User: The target is a ribbon-helix-helix domain protein, the antitoxin component of a toxin-antitoxin system: MEKKIKTGEKEVKMVSIKVTEDFLDKFDLSVRYEAGTVLEFDEERAQDVVGRGLAEYAEPELPQG

The starting binder is an antibody Fv: VH: QVQLVQSGAEVKKPGSSVKVSCKASGGSIRGNPVSWVRQAPGQGLEWMGWIVPIFDMTNYAQKFQGRVIITADESSNTAYMELNSLKSEDTAVYYCAKQTGRSSSKDSDDPNSNGYIWGQGTMVTVSS VL: DIVLTQTPLSLPVSLGDQASISCRSSQSTVDSYGSSYVHWYLQKPGQSPKLLIYKVSNRASGVPDRFSGSGSGTDFTLKISRVEAEDLGVYFCSQISEPLITTFGAGTKLELK

Predicted starting complex, target first:
Amino acid sequence: MEKKIKTGEKEVKMVSIKVTEDFLDKFDLSVRYEAGTVLEFDEERAQDVVGRGLAEYAEPELPQG
Amino acid sequence: QVQLVQSGAEVKKPGSSVKVSCKASGGSIRGNPVSWVRQAPGQGLEWMGWIVPIFDMTNYAQKFQGRVIITADESSNTAYMELNSLKSEDTAVYYCAKQTGRSSSKDSDDPNSNGYIWGQGTMVTVSS
Amino acid sequence: DIVLTQTPLSLPVSLGDQASISCRSSQSTVDSYGSSYVHWYLQKPGQSPKLLIYKVSNRASGVPDRFSGSGSGTDFTLKISRVEAEDLGVYFCSQISEPLITTFGAGTKLELK
Repeated sequence: MEKKIKTGEKEVKMVSIKVTEDFLDKFDLSVRYEAGTVLEFDEERAQDVVGRGLAEYAEPELPQG
Repeated sequence: QVQLVQSGAEVKKPGSSVKVSCKASGGSIRGNPVSWVRQAPGQGLEWMGWIVPIFDMTNYAQKFQGRVIITADESSNTAYMELNSLKSEDTAVYYCAKQTGRSSSKDSDDPNSNGYIWGQGTMVTVSS
Repeated sequence: DIVLTQTPLSLPVSLGDQASISCRSSQSTVDSYGSSYVHWYLQKPGQSPKLLIYKVSNRASGVPDRFSGSGSGTDFTLKISRVEAEDLGVYFCSQISEPLITTFGAGTKLELK
């Protein structure tokens, strides 16, 4: 299931990633993402962290009931 | 455990520049800040700035803004600090330090995840 | 910027004494998630600083239980219940504030009388 967030006139596609190595959020450095966590990032952020080996693409988690 | 090994001591003339390296082993530097801290002889610790290598994001202490350049090379797992326009008061031991993230499953209260892991220091002497 | 003021700057002791070192912050150290990232380091001559206490009161691995940290908000204390020879050196407090800006106290030299 694809999650889309509308920002003004632009649609932002979200993708699921699984963190493989701890790293800090670029926009809030008080936030730490731990290895093993499944997160949703916009495509651009996801491509960056996956390309650097900090995460891998994961299957989206469906909303639970 | 992450270990930080710095380049050797340097003697410099006023007005020149120095670039100190800090190579990490036992873990990656890319996802966490690497800070640089200096200590003049007999003096306290002075934070200079940090880099978060994955984002090429830097933050410099006001005192050093415009003179310091902190960089990182992820492929060599090495951070660098360059200090320009050296003066005699820049004579100090320069440390790199890293707040280690969890590169493996460990308890959340691991002190290496909350404090600095320090390099051995690099003495930079500025004299004519 | 947050300024950390350590007192005393020099603390002469005899072995076996109790020692107490204060670190006062110019502003609250509590972050937006309710934590204070106030740490204590010991630096022995010719060595890099080593972590003793993290997040106010947590002892780092291998640190003897004679070391304790306490405090909240702007006032923090490091105590050593019985000073031993290996405890001599310079103690620094530090704090980390947004965006990961670190400041250090000026240090307290624990030395023999």

Where do they meet?

Expert: The site is mostly loop, including target residues Thr20 to Lys26, Leu29 and Leu54, with Arg32 on a strand and Arg52 in a helix. VH CDR-H1 and CDR-H2 make most of the starting contacts. Antibody residues are labelled VH or VL and numbered sequentially along each chain. Every structure and binding effect here is a model prediction, and none is an experimental finding.

User: What does VH Gln99→Trp do?

Expert: It is predicted to leave binding unchanged. Neither side chain at this CDR-H3 position holds a contact with the target. VH Met57 slips off target Lys26 and Leu29, apparently without cost. The starting design remains the parent sequence.

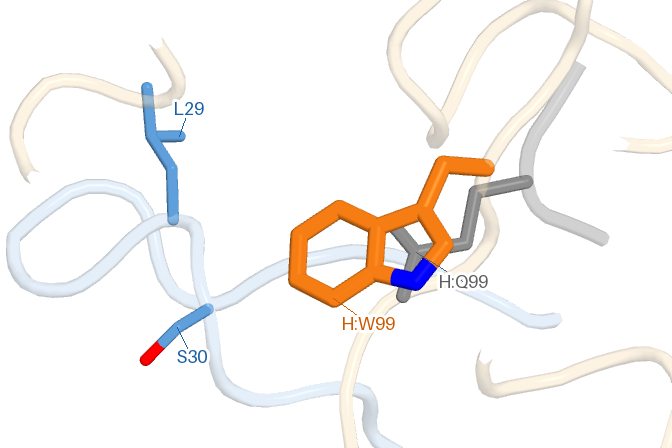
VH Gln99→Trp is shown with target Leu29 and Ser30; in close-ups, old side chains are gray, new ones orange and target residues blue. These views use one predicted model apiece and draw its polar contacts as dashes; some don't hold up in repeat predictions, and the text doesn't count them.

User: How about VH Phe55→Met with VL Glu98→Ser?

Expert: The pair is computed to be unfavorable and is dropped. In the parent sequence, VH Phe55 in CDR-H2 rests against target Lys26, while VL Glu98 in CDR-L3 sits near the similarly charged target Asp28. Losing the aromatic ring may matter, but the candidate cannot be placed reliably on the target, so the cause is uncertain.

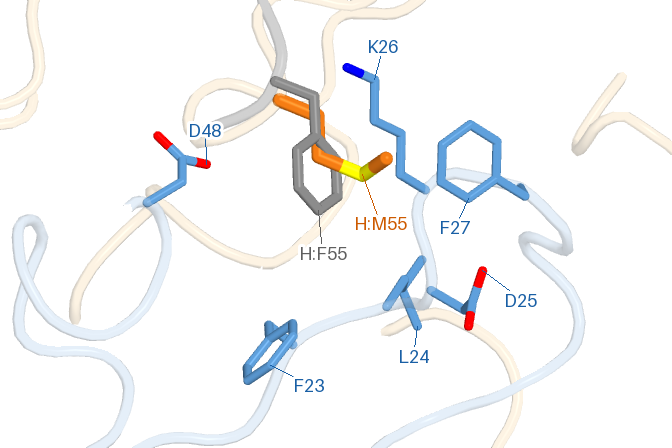
VH Phe55→Met is shown near target Leu24, Asp25 and Lys26.

User: And VH Arg102→Lys with VH Ser113→Glu?

Expert: These are computed to be neutral, so the parent sequence stays. Both lie in CDR-H3. VH Arg102 only grazes target Glu21, Asp22 and Arg32, and VH Ser113 grazes that same arginine. Neither replacement settles against the target.

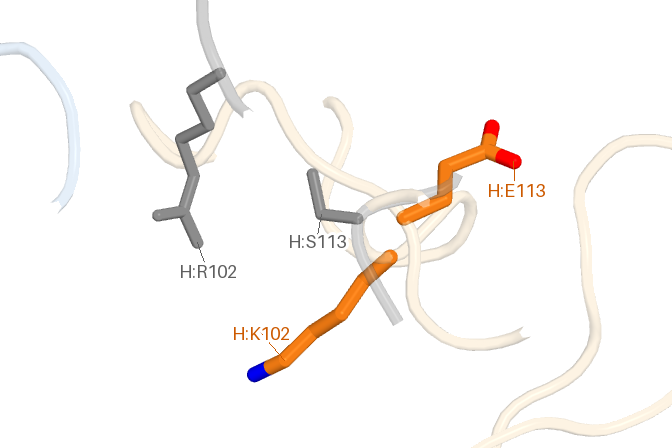
VH Arg102→Lys and Ser113→Glu are shown with no target residue close enough to draw.

User: What happens with VH Gly101→Arg and VL Tyr33→His?

Expert: Predicted binding hardly moves, and neither is kept. The CDR-H3 arginine forms salt bridges with target Asp22 and Glu34, which the glycine cannot. In CDR-L1, however, histidine gives up the tyrosine's hydrogen bond to target Asp28 and most of its contact with target Ser30. The gain and loss may cancel.

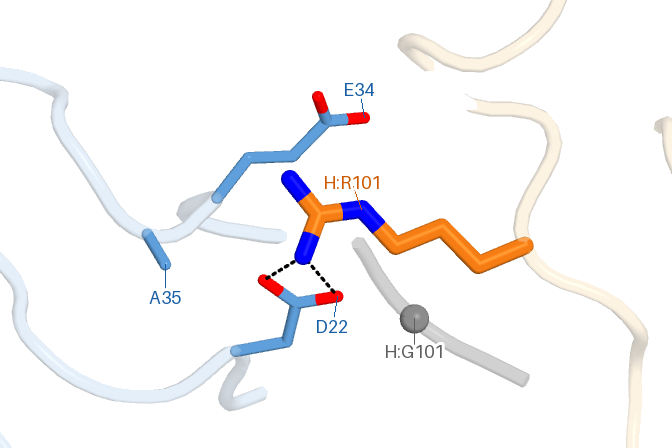
VH Gly101→Arg is shown with target Asp22, Glu34 and Ala35.

User: What about VH Met57→Glu with VL Glu98→His?

Expert: This candidate is predicted to diminish binding and is set aside. VH Met57 in CDR-H2 lies against target Lys26 and Leu29, and a charge could be unwelcome beside the leucine. The VL mutation removes an acid near target Asp28. With no dependable pose for the candidate, neither mutation can be singled out.

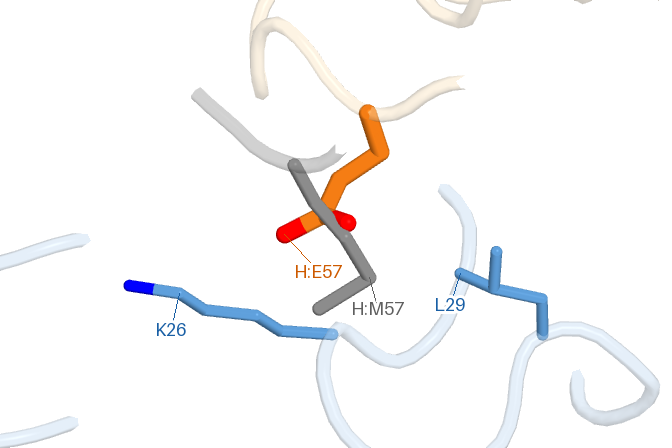
VH Met57→Glu is shown with target Lys26 and Leu29.

User: What does VH Phe55→Tyr do?

Expert: It is predicted to boost binding, and the candidate becomes the parent sequence. The ring still rests on target Lys26 and now also meets target Arg52, while the tyrosine hydrogen-bonds to the backbone of target Leu24. The added hydroxyl probably secures an existing aromatic contact by pairing with an exposed loop backbone. Elsewhere, VH Ser105 gains a hydrogen bond to target Glu34.

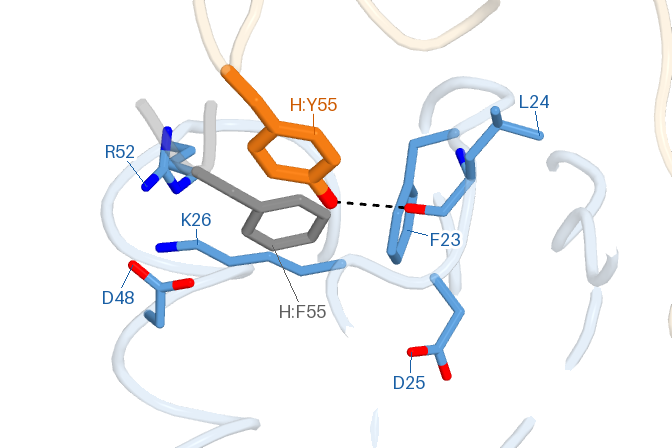
VH Phe55→Tyr is shown with target Leu24, Lys26 and Arg52.

User: How do VH Asp107→Asn and VL Glu98→Leu fare?

Expert: No real change in binding is predicted, and the parent sequence stands. VH position 107 in CDR-H3 stays clear of the target. VL Leu98 nestles against target Leu29 and Ser30, where the glutamate only brushes the serine. Possibly offsetting this, VH Met57 leaves target Leu29, and VH Arg102 loses backbone hydrogen bonds to target Ser30 and Arg32.

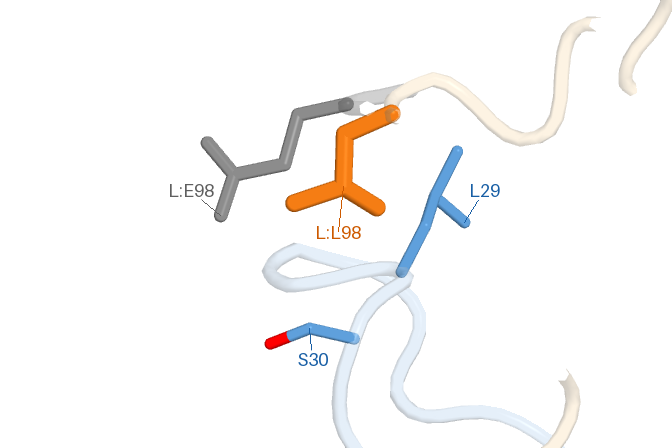
VL Glu98→Leu is shown with target Leu29 and Ser30.

User: And VH Arg30→Ser with VH Arg102→Lys?

Expert: Together they are computed to be favorable, and both enter the parent sequence. In CDR-H1, VH Arg30 has a salt bridge to target Glu21 and hydrogen bonds to the backbone of target Arg52 and Gly53; serine simply sits against target Leu54. VH Lys102 bonds through its backbone to target Asp22, replacing the arginine's backbone bonds to target Ser30 and Arg32. Framework VH Glu74 regains a salt bridge with target Arg52. The loops may seat better overall, though the credit cannot be divided.

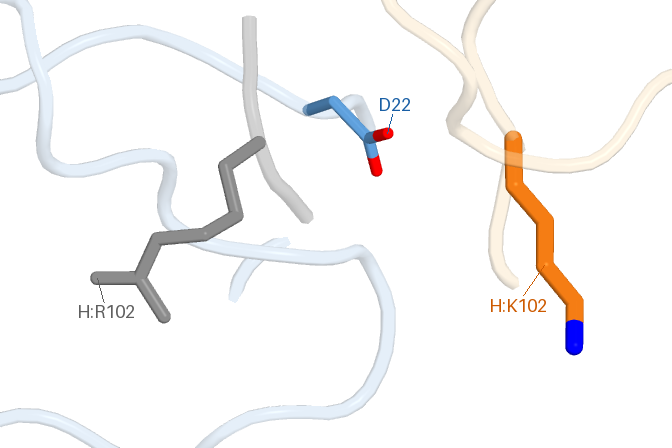
VH Arg102→Lys is shown with target Asp22.

User: What does VH Ile54→Asn do?

Expert: It is predicted to diminish binding sharply and is discarded. Both residues at this CDR-H2 position lie against target Arg52 and hydrogen-bond to it through their backbone, and the only contact lost is between VH Ser30 and target Leu54. That hardly explains so large a drop. Partly burying a polar amide in place of a hydrocarbon may be costly.

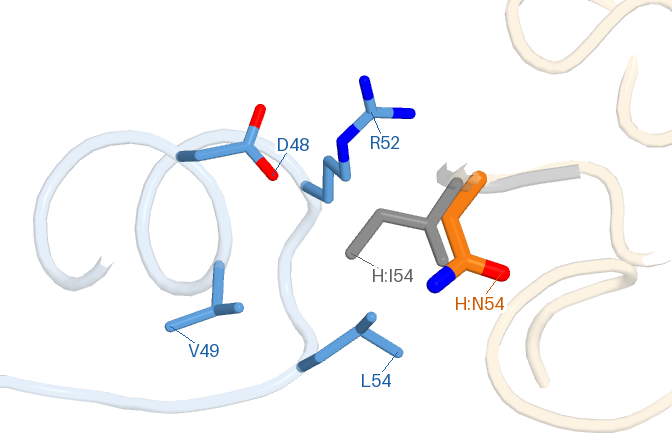
VH Ile54→Asn is shown with target Val49, Arg52 and Leu54.

User: What about VH Met57→Asp with VH Gln99→Trp?

Expert: The computed effect is unfavorable, so both are dropped. Aspartate scarcely reaches target Leu29, which the methionine covers, and VH Trp99 again finds no partner. Because the tryptophan alone is neutral on the starting design, suspicion falls on the aspartate. Other candidates lose the methionine contact without penalty, so the charge itself may be the trouble.

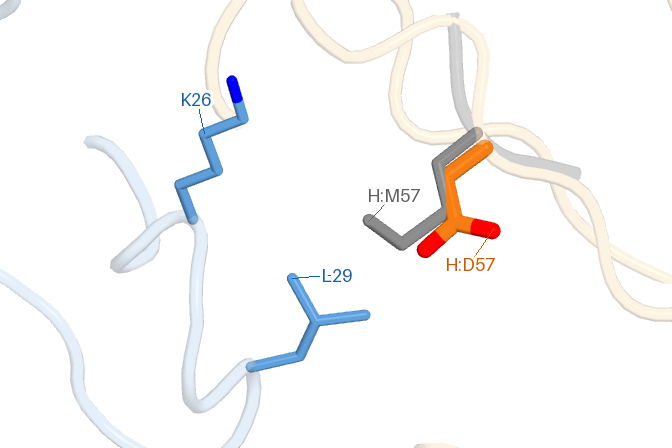
VH Met57→Asp is shown with target Lys26 and Leu29.

User: How about VH Ser30→Ile with VH Asn112→Asp?

Expert: The prediction is neutral, and the parent sequence is retained. Isoleucine meets target Leu54 just as serine does. In CDR-H3, VH Asn112 only skims target Arg32, and the aspartate forms no lasting salt bridge there. A few added contacts nearby bring no evident benefit.

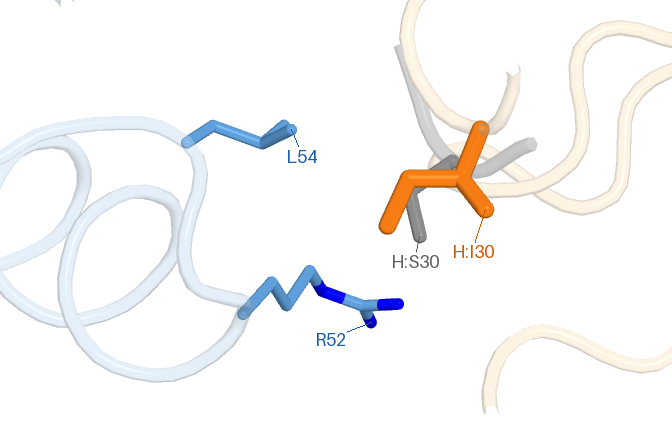
VH Ser30→Ile is shown with target Arg52 and Leu54.

User: And VH Asn112→Tyr alone?

Expert: Binding is predicted to stay about level, so it is not adopted. The asparagine's faint contact with target Arg32 disappears, and the ring finds nothing to rest on.

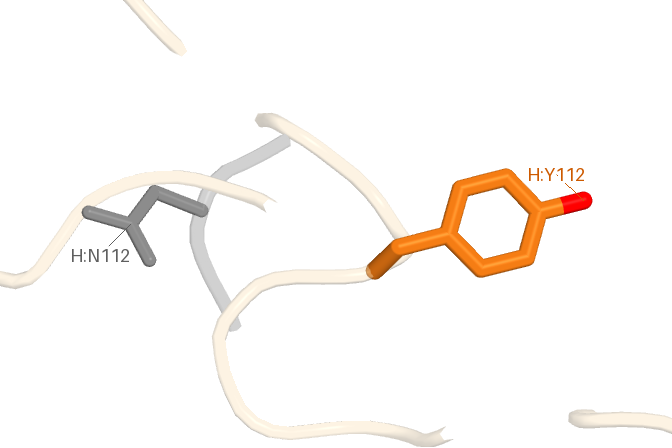
VH Asn112→Tyr is shown with no target residue close enough to draw.

User: What about VH Asn112→Ser with VH Asn114→Asp?

Expert: They make no appreciable computed difference and are left out. VH Ser112 gains a hydrogen bond to target Asp22, and VH Asp114, replacing a residue with no stable contact, grazes target Arg32. Such peripheral polar contacts may offer little more than water already does.

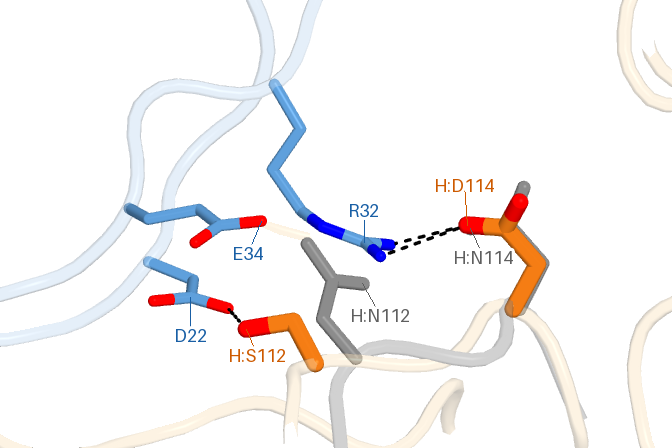
VH Asn112→Ser and Asn114→Asp are shown with target Asp22, Arg32 and Glu34.

User: What does VH Ile54→Tyr do?

Expert: This mutation is computed to be unfavorable, and isoleucine stays. Tyrosine keeps the contacts with target Arg52, adds others with target Asp48, Val49 and Leu54, and hydrogen-bonds to the aspartate. The contacts alone do not explain the loss. Taken with the asparagine result, it suggests a spot suited to a compact, nonpolar side chain.

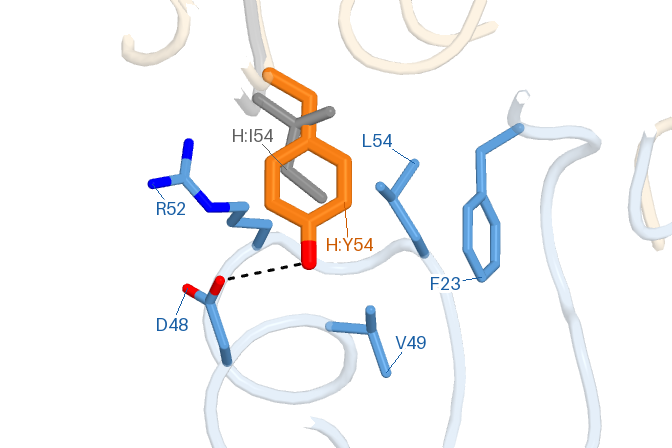
VH Ile54→Tyr is shown with target Asp48, Val49, Arg52 and Leu54.

User: How do VH Ser30→Arg and VH Tyr116→Ala fare?

Expert: They are predicted to diminish binding and are not carried forward. Arginine trades the serine's contact with target Leu54 for the salt bridge to target Glu21 and bonds to the backbone of target Arg52 and Gly53. VH Asn32 loses its hydrogen bond to the backbone of target Asp22. VH position 116 in CDR-H3 holds no target contact either way, but the tyrosine could support its loop, so either mutation may be responsible.

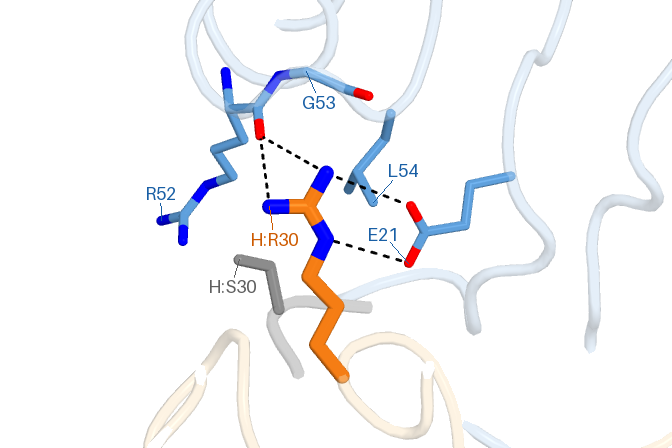
VH Ser30→Arg is shown with target Glu21, Arg52, Gly53 and Leu54.

User: And VH Ser28→Val with VL Leu100→Thr?

Expert: The pair is computed to be strongly unfavorable and is dropped. In CDR-H1, the backbone hydrogen bond from VH Ser28 to target Glu21 gives way to valine lying against target Glu21 and Leu54. In CDR-L3, the shorter, more polar threonine loses the leucine's hold on target Leu29. Either loss, or both, could account for the result.

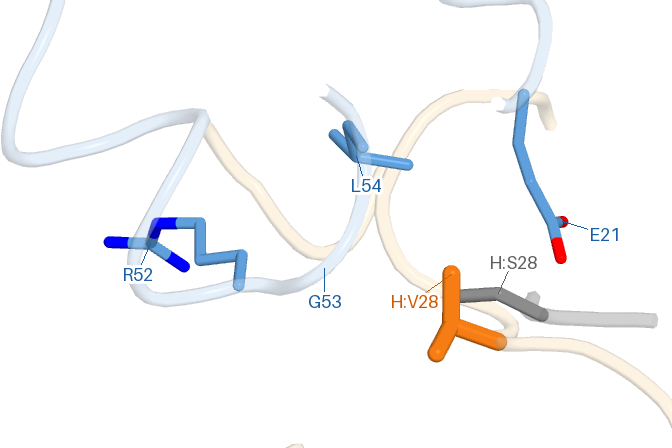
VH Ser28→Val is shown with target Glu21 and Leu54.

User: What about VH Asn32→Leu with VH Ser104→Ala?

Expert: This combination is predicted to boost binding and becomes the parent sequence. In CDR-H1, leucine exchanges the asparagine's hydrogen bond to the backbone of target Asp22 for packing against target Asp22, Phe23, Leu24 and Arg32. In CDR-H3, where the serine just brushes target Ala35, alanine lies against target Thr20 and pairs backbones with it. VH Thr100 and Lys102 add backbone bonds to target Arg32 and Asp22. Filling a partly hydrophobic patch and seating CDR-H3 could both contribute.

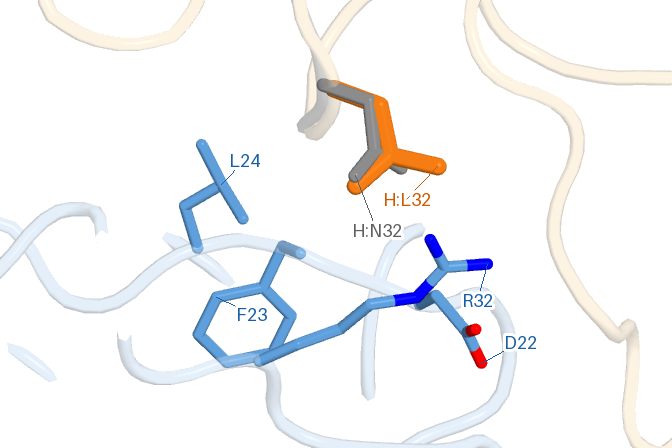
VH Asn32→Leu is shown with target Asp22, Phe23, Leu24 and Arg32.

User: What happens with VH Ser30→Arg and VH Ala104→Pro?

Expert: Their computed effect is unfavorable, and the parent sequence stays. Arginine again reaches target Glu21 and the backbone of target Arg52, this time keeping the contact with target Leu54. Proline, which is rigid and lacks a backbone NH, loses the alanine's hold on target Thr20, and VH Lys102 loses its backbone bonds to target Asp22. Disrupted backbone pairing is a plausible cause, but the arginine may share the blame.

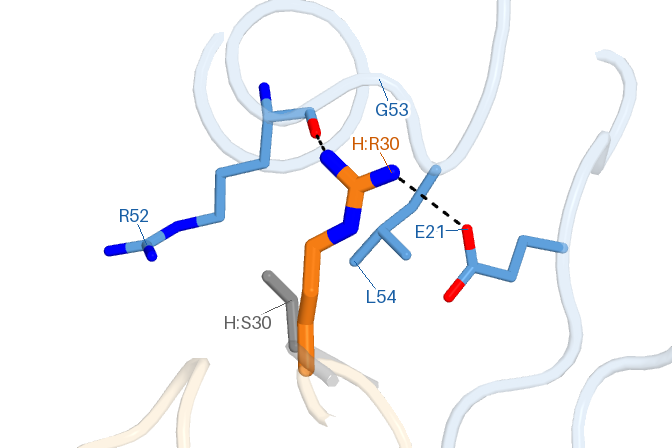
VH Ser30→Arg is shown with target Glu21, Arg52, Gly53 and Leu54.

User: Which design comes out best overall?

Expert: The one carrying VH Arg30→Ser, Asn32→Leu, Phe55→Tyr, Arg102→Lys and Ser104→Ala, with VL unchanged. It is predicted to bind far better than the start, and its modelled interface is moderately confident.

Its sequence is: VH: QVQLVQSGAEVKKPGSSVKVSCKASGGSISGLPVSWVRQAPGQGLEWMGWIVPIYDMTNYAQKFQGRVIITADESSNTAYMELNSLKSEDTAVYYCAKQTGKSASKDSDDPNSNGYIWGQGTMVTVSS VL: DIVLTQTPLSLPVSLGDQASISCRSSQSTVDSYGSSYVHWYLQKPGQSPKLLIYKVSNRASGVPDRFSGSGSGTDFTLKISRVEAEDLGVYFCSQISEPLITTFGAGTKLELK

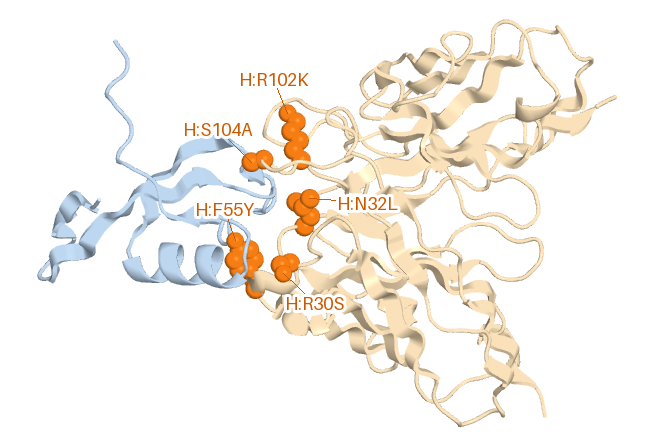
The whole complex is shown with the target pale blue, the binder pale orange and side chains that differ from the start as orange spheres.

User: So what does this target want from a binder?

Expert: The predictions favor nonpolar packing combined with hydrogen bonds to the target's loop backbone. The clearest preferences are compact, hydrophobic VH Ile54 against target Arg52 and Leu54, and VH Tyr55, whose ring and hydroxyl suit target Leu24 to Lys26. VH Leu32 and Pro33 cover target Leu24, while VH Trp50, VH Met57 and VL Leu100 surround target Leu29.

They also favor keeping the backbone bonds made by VH Ser28, Gly31, Thr100, Lys102 and Ala104. Salt bridges join VH Glu74 to target Arg52 and VH Lys102 to target Glu34. Serine or isoleucine serves at VH position 30, whereas changes at VH positions 99 and 112 offer little.

The predictions argue against asparagine or tyrosine at VH position 54. With less certainty, since these mutations come in pairs, they also disfavor an acid at VH 57, arginine at VH 30, methionine at VH 55, proline at VH 104, and valine at VH 28 together with threonine at VL 100.